The target was a sigma-70 subunit of RNA polymerase from Actinomycetes, or possibly one domain of it. Sigma factors direct bacterial RNA polymerase to promoters.

Target sequence: MTTDDDVVAAAKRGDPDAWRELYRAHASRLLLWLRGRRSGEESAEDIASSAWLVAAEKIAAFHGTSDDFAGWLFGIARKLSANAQRRAVRRDQVPLGPAVAHSTPGPESDAGSGDWARRLLATLPERERDVVTCREVLDMDVTTTAAALEISAVAVRVAHHRALKRLRTRTELLPGM

The site was mostly helical and joined two regions far apart in sequence, each mixing nonpolar and charged side chains. The binder was a 63-residue minibinder with two helices.

Starting design: MSLREIIKSGFKILLRLQEKIEKASASGNDELYKKALKIYRSFSSNFLKLFAAFQLEQKKKKK

Predicted complex (target, then binder):
């Protein structure tokens, strides 16, 4: 059974079940479509995840029905995919010292602060990021976290400890959650 | 780690879990499917509450 405008309206109100329904309806097709495209270094999963985040940020301004949501979401993903491809082309150009100011140099970034932050977090093992998300943000226990991430419970505990230690030096979690 | 990066990481995990469900379904292994679905439901329940709260806070900042 397909709900009409109620799903989008509920998602605008922040209803988690509405977002689950939208995600289940569209996520697999979005991911397959992105995998058929070339986006430089960014994986289809990274671009899909960014598209869902942008959708959350912009859904208040979305004026379509539930029937229009898929096209709107894919439009967001198409822009993100194209931006990632343009960044990859720029990186393949002949390197120039600081003018190559791609994501690695310290304070300057030619792609904006988002790419800089992503690279800083990429210095953390992805496993540590995933473990912190499960354990601290989502209140999942060690056993459930291990199953979700396909690692051992020991690896969860080790990664959790290391991640918390690194995060204390960063302090980027917002208390307003 | 910023809230935006936490949300993005959560969606990456959710995508991986959804793929596991689809693979388990295609394999016909009912026990694997039930386990994958249980993990997906647990993670998505917690994560999507966080995501919904994030979206509401973004809406308040616009006002």
């Amino acid at each position: 059974m397909t709900t009409d405008d109620d799903v989008v309206a509920a998602a605008k109100r922040g209803d988690p079940d509405a977002w689950r329904e939208l995600y289940r309806a569209h996520a697999s097709r979005l991911l397959l479509w992105l995998r058929g495209r070339r986006s430089g270094e960014e994986s289809a999963e990274d671009i899909a995840s960014s598209a869902w985040l942008v959708a959350a940020e912009k859904i208040a301004a979305f004026h379509g029905t539930s029937d229009d949501f898929a096209g709107w979401l894919f439009g967001i993903a198409r822009k993100l995919s194209a931006n990632a491809q343009r960044r990859a082309v720029r990186r393949d150009q002949v390197p120039l010292g600081p003018a190559v100011a791609h994501s690695t140099p310290g304070p300057e970034s030619d792609a904006g602060s988002g790419d800089w932050a992503r690279r800083l977090l990429a210095t953390l093992p992805e496993r540590e990021r995933d473990v912190v998300t499960c354990r601290e943000v989502l209140d999942m226990d060690v056993t459930t976290t291990a199953a979700a991430l396909e690692i051992s419970a020991v690896a969860v505990r080790v990664a959790h400890h290391r991640a918390l230690k690194r995060l204390r030096t960063r302090t980027e979690l917002l208390p307003g959650m | 780690m910023s809230l935006r990066e936490i949300i993005k990481s959560g969606f990456k995990i959710l995508l991986r879990l959804q793929e596991k469900i689809e693979k388990a379904s295609a394999s016909g292994n009912d026990e694997l499917y039930k386990k994958a679905l249980k993990i997906y439901r647990s993670f998505s329940s917690n994560f999507l509450k966080l995501f919904a709260a994030f979206q509401l806070e973004q809406k308040k900042k616009k006002k």

On the target, one region included P16, W19, Y23 and the stretch from E45 to E57, while the other included D130, V137, L138 and A148. Each variant was made from the best design so far, called the reference, and compared with it. All structures were computed, and each change in binding was judged by how a structure prediction model scored the interface, with nothing measured at the bench.

The first variant combined R16Y in helix 1 with K49A in helix 2, and it was inferior to the starting design by the score. Binder R16 had formed a salt bridge with target D130, and binder K49 had rested against target P16. Tyrosine cannot supply the charge and alanine has little reach, so either loss could have mattered. The model could not place the variant with confidence, leaving its new contacts unknown.

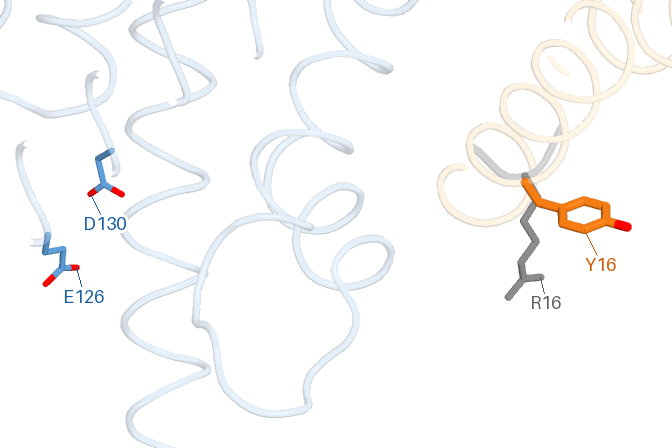
R16Y near target E126 and D130, with the old side chain in gray, the new one in orange and target residues in blue. Dashes in these pictures mark polar contacts in a single prediction; the description keeps to bonds found in a majority of the models.

Predicted binding was weaker with L15P, in helix 1. The leucine had contacted target L31 and E45 and made a backbone hydrogen bond with target Y23. Proline lacks an amide hydrogen and tends to bend helices, so it may have disturbed the helix as well as the local packing. No reliable pose was available to check this.

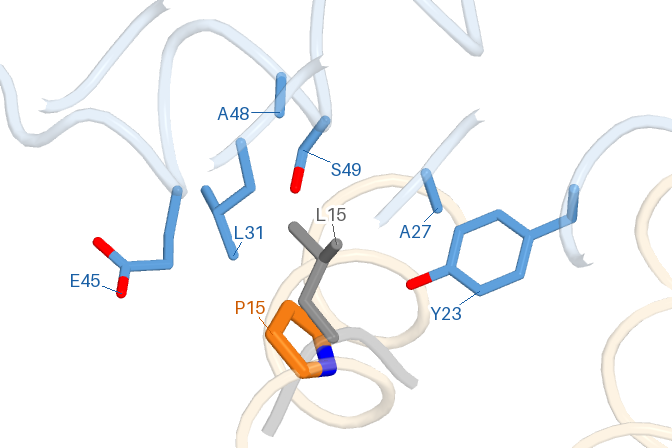
L15P with target Y23, L31 and E45 among the surrounding residues.

L3R and L14N, both in helix 1, together gave a variant that was inferior by the score. Binder L3 had no consistent partner on the target, whereas binder L14 lay against target Y23. Putting a polar amide beside that ring was a plausible cost, but the variant's placement was uncertain and the effect of the new arginine could not be separated.

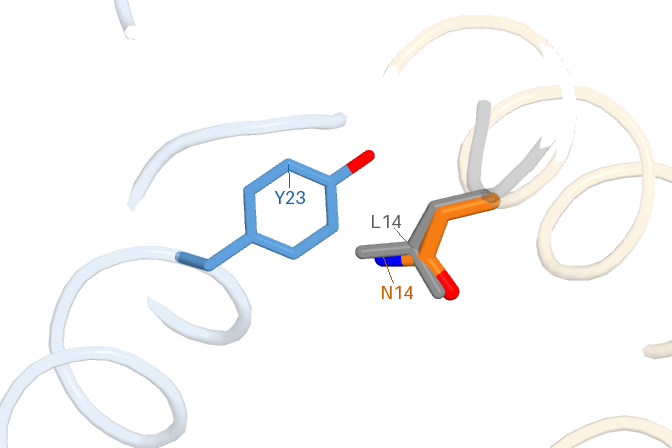
L14N beside target Y23.

Pairing K8H in helix 1 with F43L in helix 2 weakened predicted binding. Binder K8 had run along target S49 and S50, hydrogen bonding to the latter, and binder F43 had covered target C134, L138 and M140. Both replacements shortened the reach of a side chain, which may have loosened the hold on both regions of the site. The modelled complex was too uncertain to show whether it did.

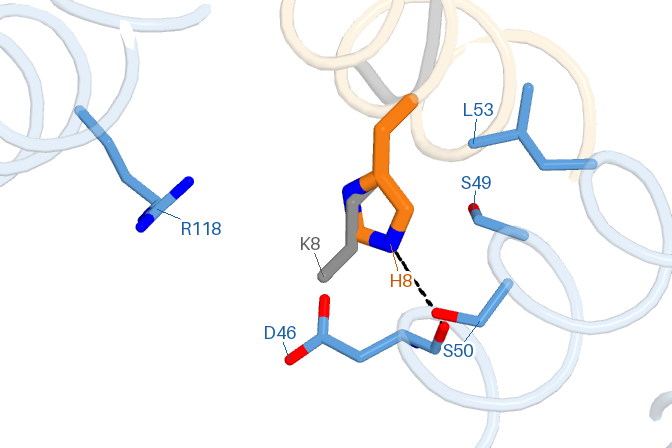
K8H among target D46, S49, S50, L53 and R118.

Q55N, in helix 2, proved inferior by the score. The glutamine had hydrogen bonded to the backbone of target A11 and K12 and to target W19, while also lying against target W19 and A56. Asparagine carries the same amide on a chain one carbon shorter. No trustworthy pose emerged, but the result suggested that the amide needed its full reach to meet these partners.

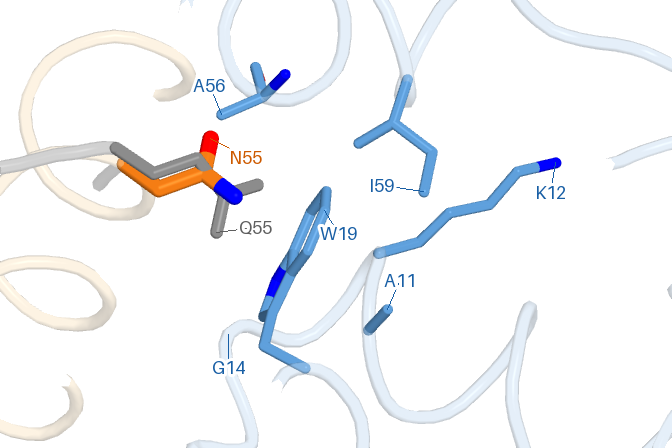
Q55N with target A11, K12, W19 and A56 nearby.

With Y40R in helix 2, predicted binding was weaker. The tyrosine had only grazed target Y23 and R24, and the variant could not be positioned reliably, so the contacts did not explain the result. Repulsion from target R24 or poorer packing within the binder remained possibilities.

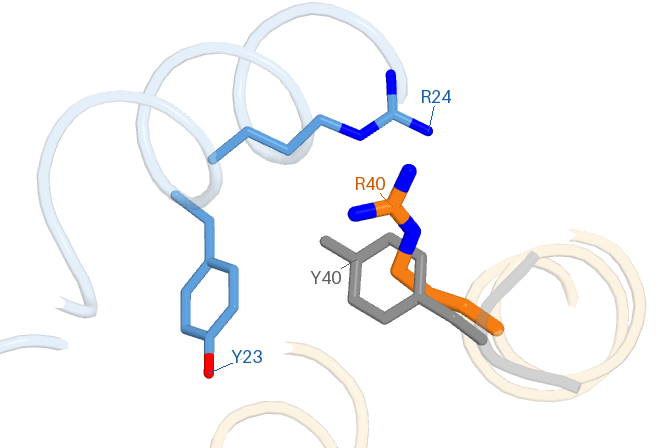
Y40R near target Y23 and R24.

A52S, also in helix 2, left the score essentially unchanged. The alanine had sat against target G14 and P16, and the serine instead hydrogen bonded to the backbone of target G14. A small polar contact apparently stood in for a small nonpolar one. The replacement was not kept.

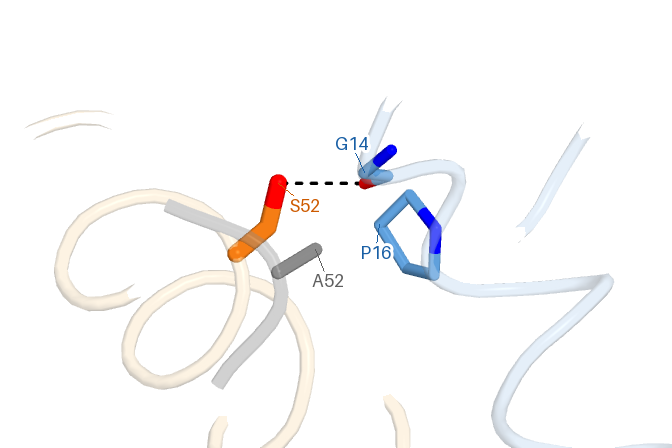
A52S next to target G14 and P16.

A variant carrying K49G and A52M in helix 2 was inferior by the score. Both original residues had touched target P16, and the alanine had also met target G14. Glycine can destabilize a helix, and methionine may have been too large for a place that accepted alanine and serine. Without a dependable structure or separate tests, neither explanation could be singled out.

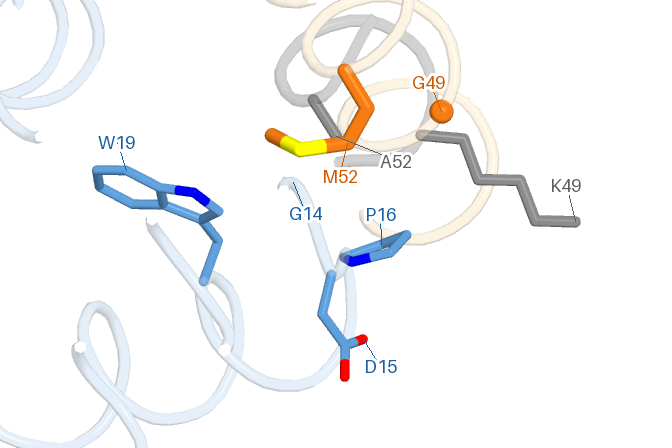
A52M and K49G beside target G14, D15, P16 and W19.

L48F, in helix 2, made predicted binding much stronger. The leucine had contacted only target R20, whereas the phenylalanine lay against target P16, W19, R20 and Y23. Its broad ring probably suited a surface built from a proline, aromatic rings and the nonpolar stem of an arginine. Elsewhere, binder F51 gained contact with target W52 and L53, and binder K8 with target L53. Binder L15 lost its backbone hydrogen bond to target Y23, and binder E19 lost both its contact with target L31 and its salt bridge to target R35. This variant became the reference, and L48F was carried forward.

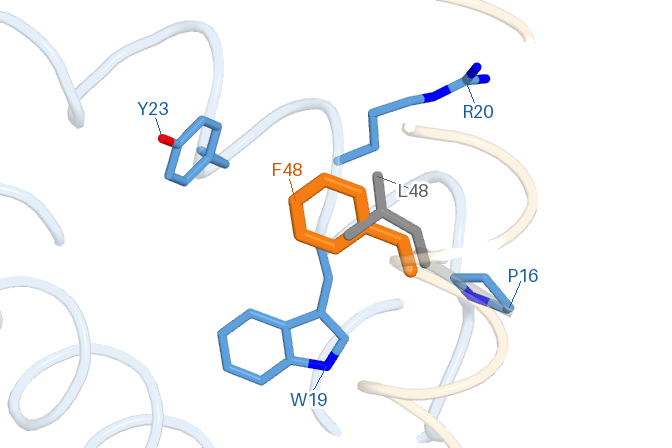
L48F with target P16, W19, R20 and Y23.

F43L, made alone in helix 2, was inferior to the new reference by the score. Both phenylalanine and leucine met target L138 and M140, and binder E19 regained its salt bridge to target R35. The identity of the partners therefore did not account for the decline, though the smaller leucine may have covered this nonpolar patch less fully.

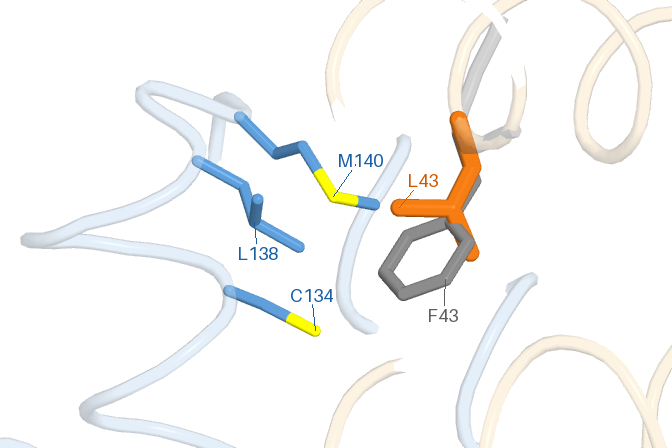
F43L beside target C134, L138 and M140.

Predicted binding stayed about the same with S9L in helix 1. In the reference, the serine hydrogen bonded to target T133, while the leucine merely brushed target D130. That hydrogen bond seemed dispensable, and the added nonpolar bulk found little to rest on. The reference kept its serine.

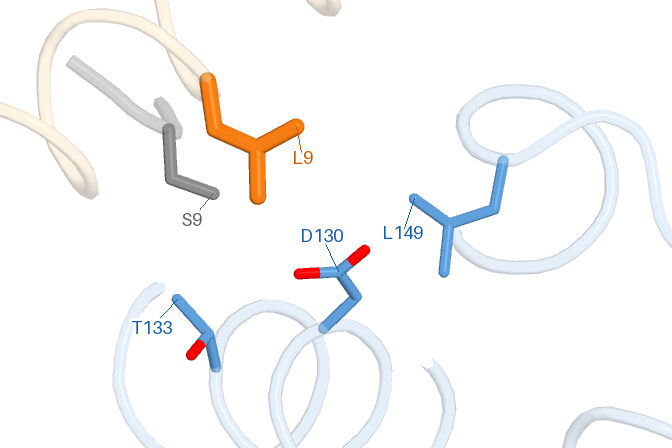
S9L near target D130, T133 and L149.

The combination of L17I in helix 1 and F51M in helix 2 gave weaker predicted binding. Binder position 17 touched target A148 with either side chain. Binder F51, however, had spanned target W19, W52, L53 and A56, and methionine retained only W19. Binder F54 and Q55 also lost contact with target A56, and binder K8 with target L53. New contacts from binder K12 to target S49 and from binder L15 to target Y23 evidently did not compensate. Loss of the ring was the likelier cause, although it was not tested alone.

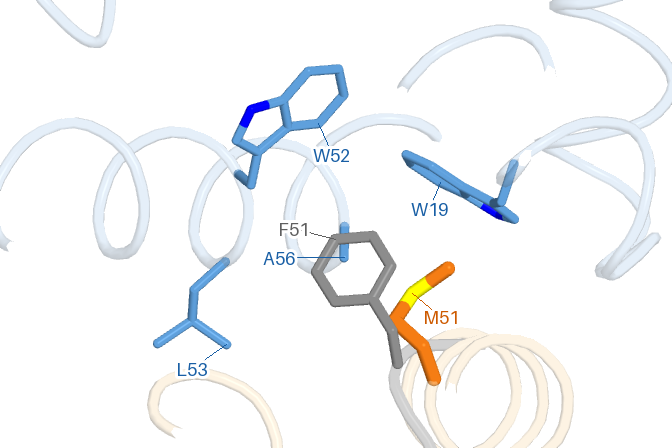
F51M among target W19, W52, L53 and A56.

I13V in helix 1, together with A52R in helix 2, was far inferior by the score. Binder I13 had nestled against target D130, T133 and L149, and binder A52 against target G14 and P16. The model settled on no credible arrangement for the variant. Crowding by arginine would fit the earlier results with serine and methionine at position 52, but both large residues came with a second replacement, and here the shorter valine could also have contributed.

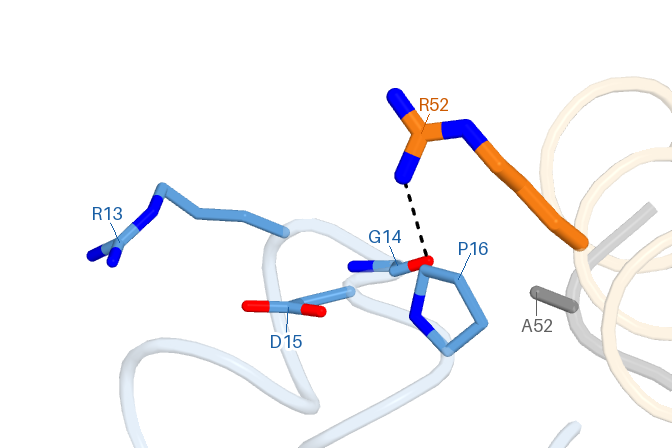
A52R alongside target R13, G14, D15 and P16.

Predicted binding was much weaker when Q18G in helix 1 accompanied F48E in helix 2. Binder Q18 had only skimmed target Y23, and glycine made no lasting contact. Glutamate at position 48 formed a salt bridge with target R20 but gave up the ring's packing on target P16, W19, R20 and Y23. The binder also shifted: among other changes, its K8 left target L53, and its L15 left target L31 and met target Y23. The result agreed with a preference for broad nonpolar coverage at position 48, although glycine may also have loosened helix 1.

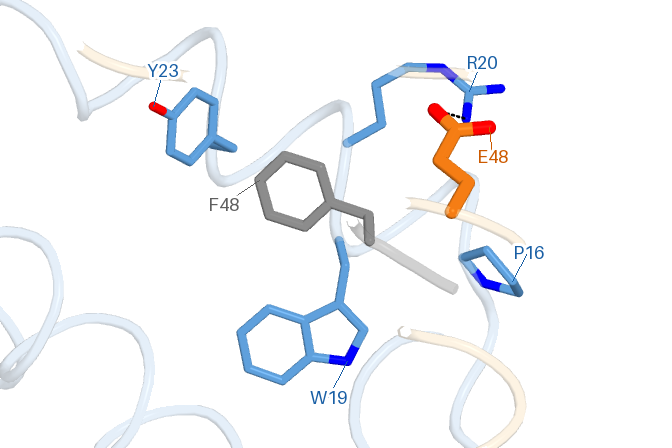
F48E with target P16, W19, R20 and Y23.

A variant with Q18R in helix 1 and L56I in helix 2 was about level with the reference by the score. The arginine lay on target Y23 and hydrogen bonded to target S28, where glutamine had made only glancing contact with Y23. The isoleucine met target G14, where leucine had just reached target R13. Binder E19 also paired with target R35, and binder Q55 added contacts with target K12 and I59. These extra contacts brought no clear predicted benefit, and neither replacement was retained.

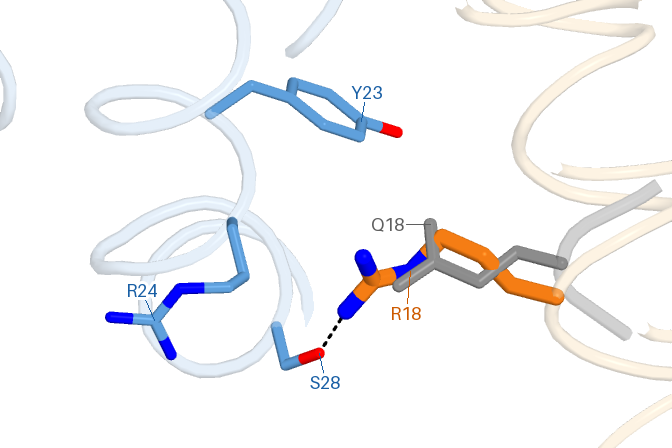
Q18R near target Y23, R24 and S28.

S45V and F54Y, both in helix 2, produced a variant that was superior by the score. Binder position 45 hardly touched target R20 as either serine or valine. At position 54, tyrosine kept the ring's contacts with target L53 and E57, no longer met target A56, and added a hydrogen bond to target E57. Binder N46 lost a hydrogen bond to the backbone of target L138. A hydroxyl donating to a carboxylate offered a reasonable explanation for the gain, but a contribution from valine could not be excluded. Both replacements joined L48F in the new reference.

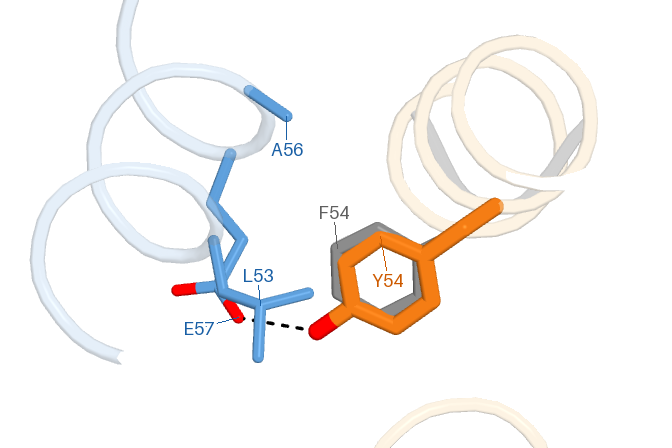
F54Y beside target L53, A56 and E57.

L14W, in helix 1, led to much weaker predicted binding. Tryptophan contacted target Y23, as leucine had. Binder K20 stopped packing against target E150, while binder N46 and F47 picked up contacts with target L138. These modest changes did not explain so large a decline. The bulky indole may have fitted poorly in a space suited to leucine.

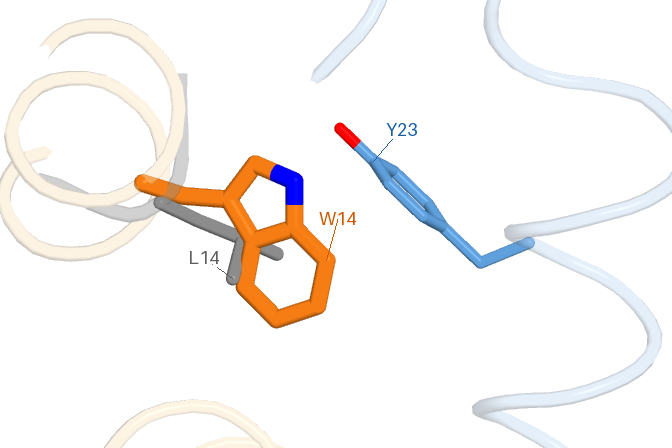
L14W next to target Y23.

F43L in helix 2, now made on the reference containing V45 and Y54, was inferior by the score. Phenylalanine had rested on target L138 and M140, but this time leucine held no steady contact with the target. The salt bridge from binder E19 to target R35 reappeared without making up the difference. Together with the earlier single replacement, this suggested that the patch favored the larger ring.

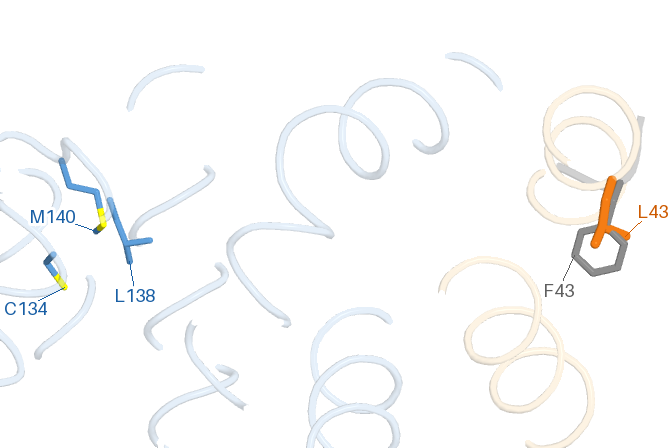
F43L with target C134, L138 and M140.

The best design overall carried S45V, L48F and F54Y. Its predicted binding was much stronger than that of the starting design, and its interface was modelled with confidence.

Final design: MSLREIIKSGFKILLRLQEKIEKASASGNDELYKKALKIYRSFSVNFFKLFAAYQLEQKKKKK

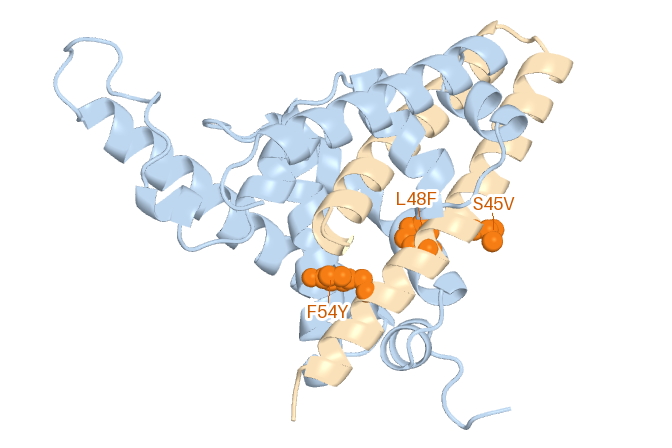
The whole final complex, with the target in pale blue, the binder in pale orange and the side chains that differ from the start as orange spheres.

The predictions favored a binder that laid aromatic side chains from helix 2 across the target's nonpolar patches. The clearest case was phenylalanine at binder position 48, against target P16, W19, R20 and Y23. Phenylalanine was also preferred to leucine at position 43, over target L138 and M140. Paired replacements gave less direct support for phenylalanine at position 51, facing target W19, W52, L53 and A56, and for tyrosine at position 54, bonded to target E57 and accompanied by valine at position 45.

Around these rings, the predictions favored a full-length glutamine at binder position 55 to reach target W19 and the backbone of A11, leucine at position 14 beside target Y23, and a small residue at position 52 near target P16. Binder K8, I13 and R16 appeared worth keeping for their contacts with target S50, L149 and D130, respectively, although none was changed alone. The changes to avoid were proline at position 15, tryptophan at position 14, arginine at position 40 and, more tentatively, bulk at position 52 or a negative charge in place of the ring at position 48.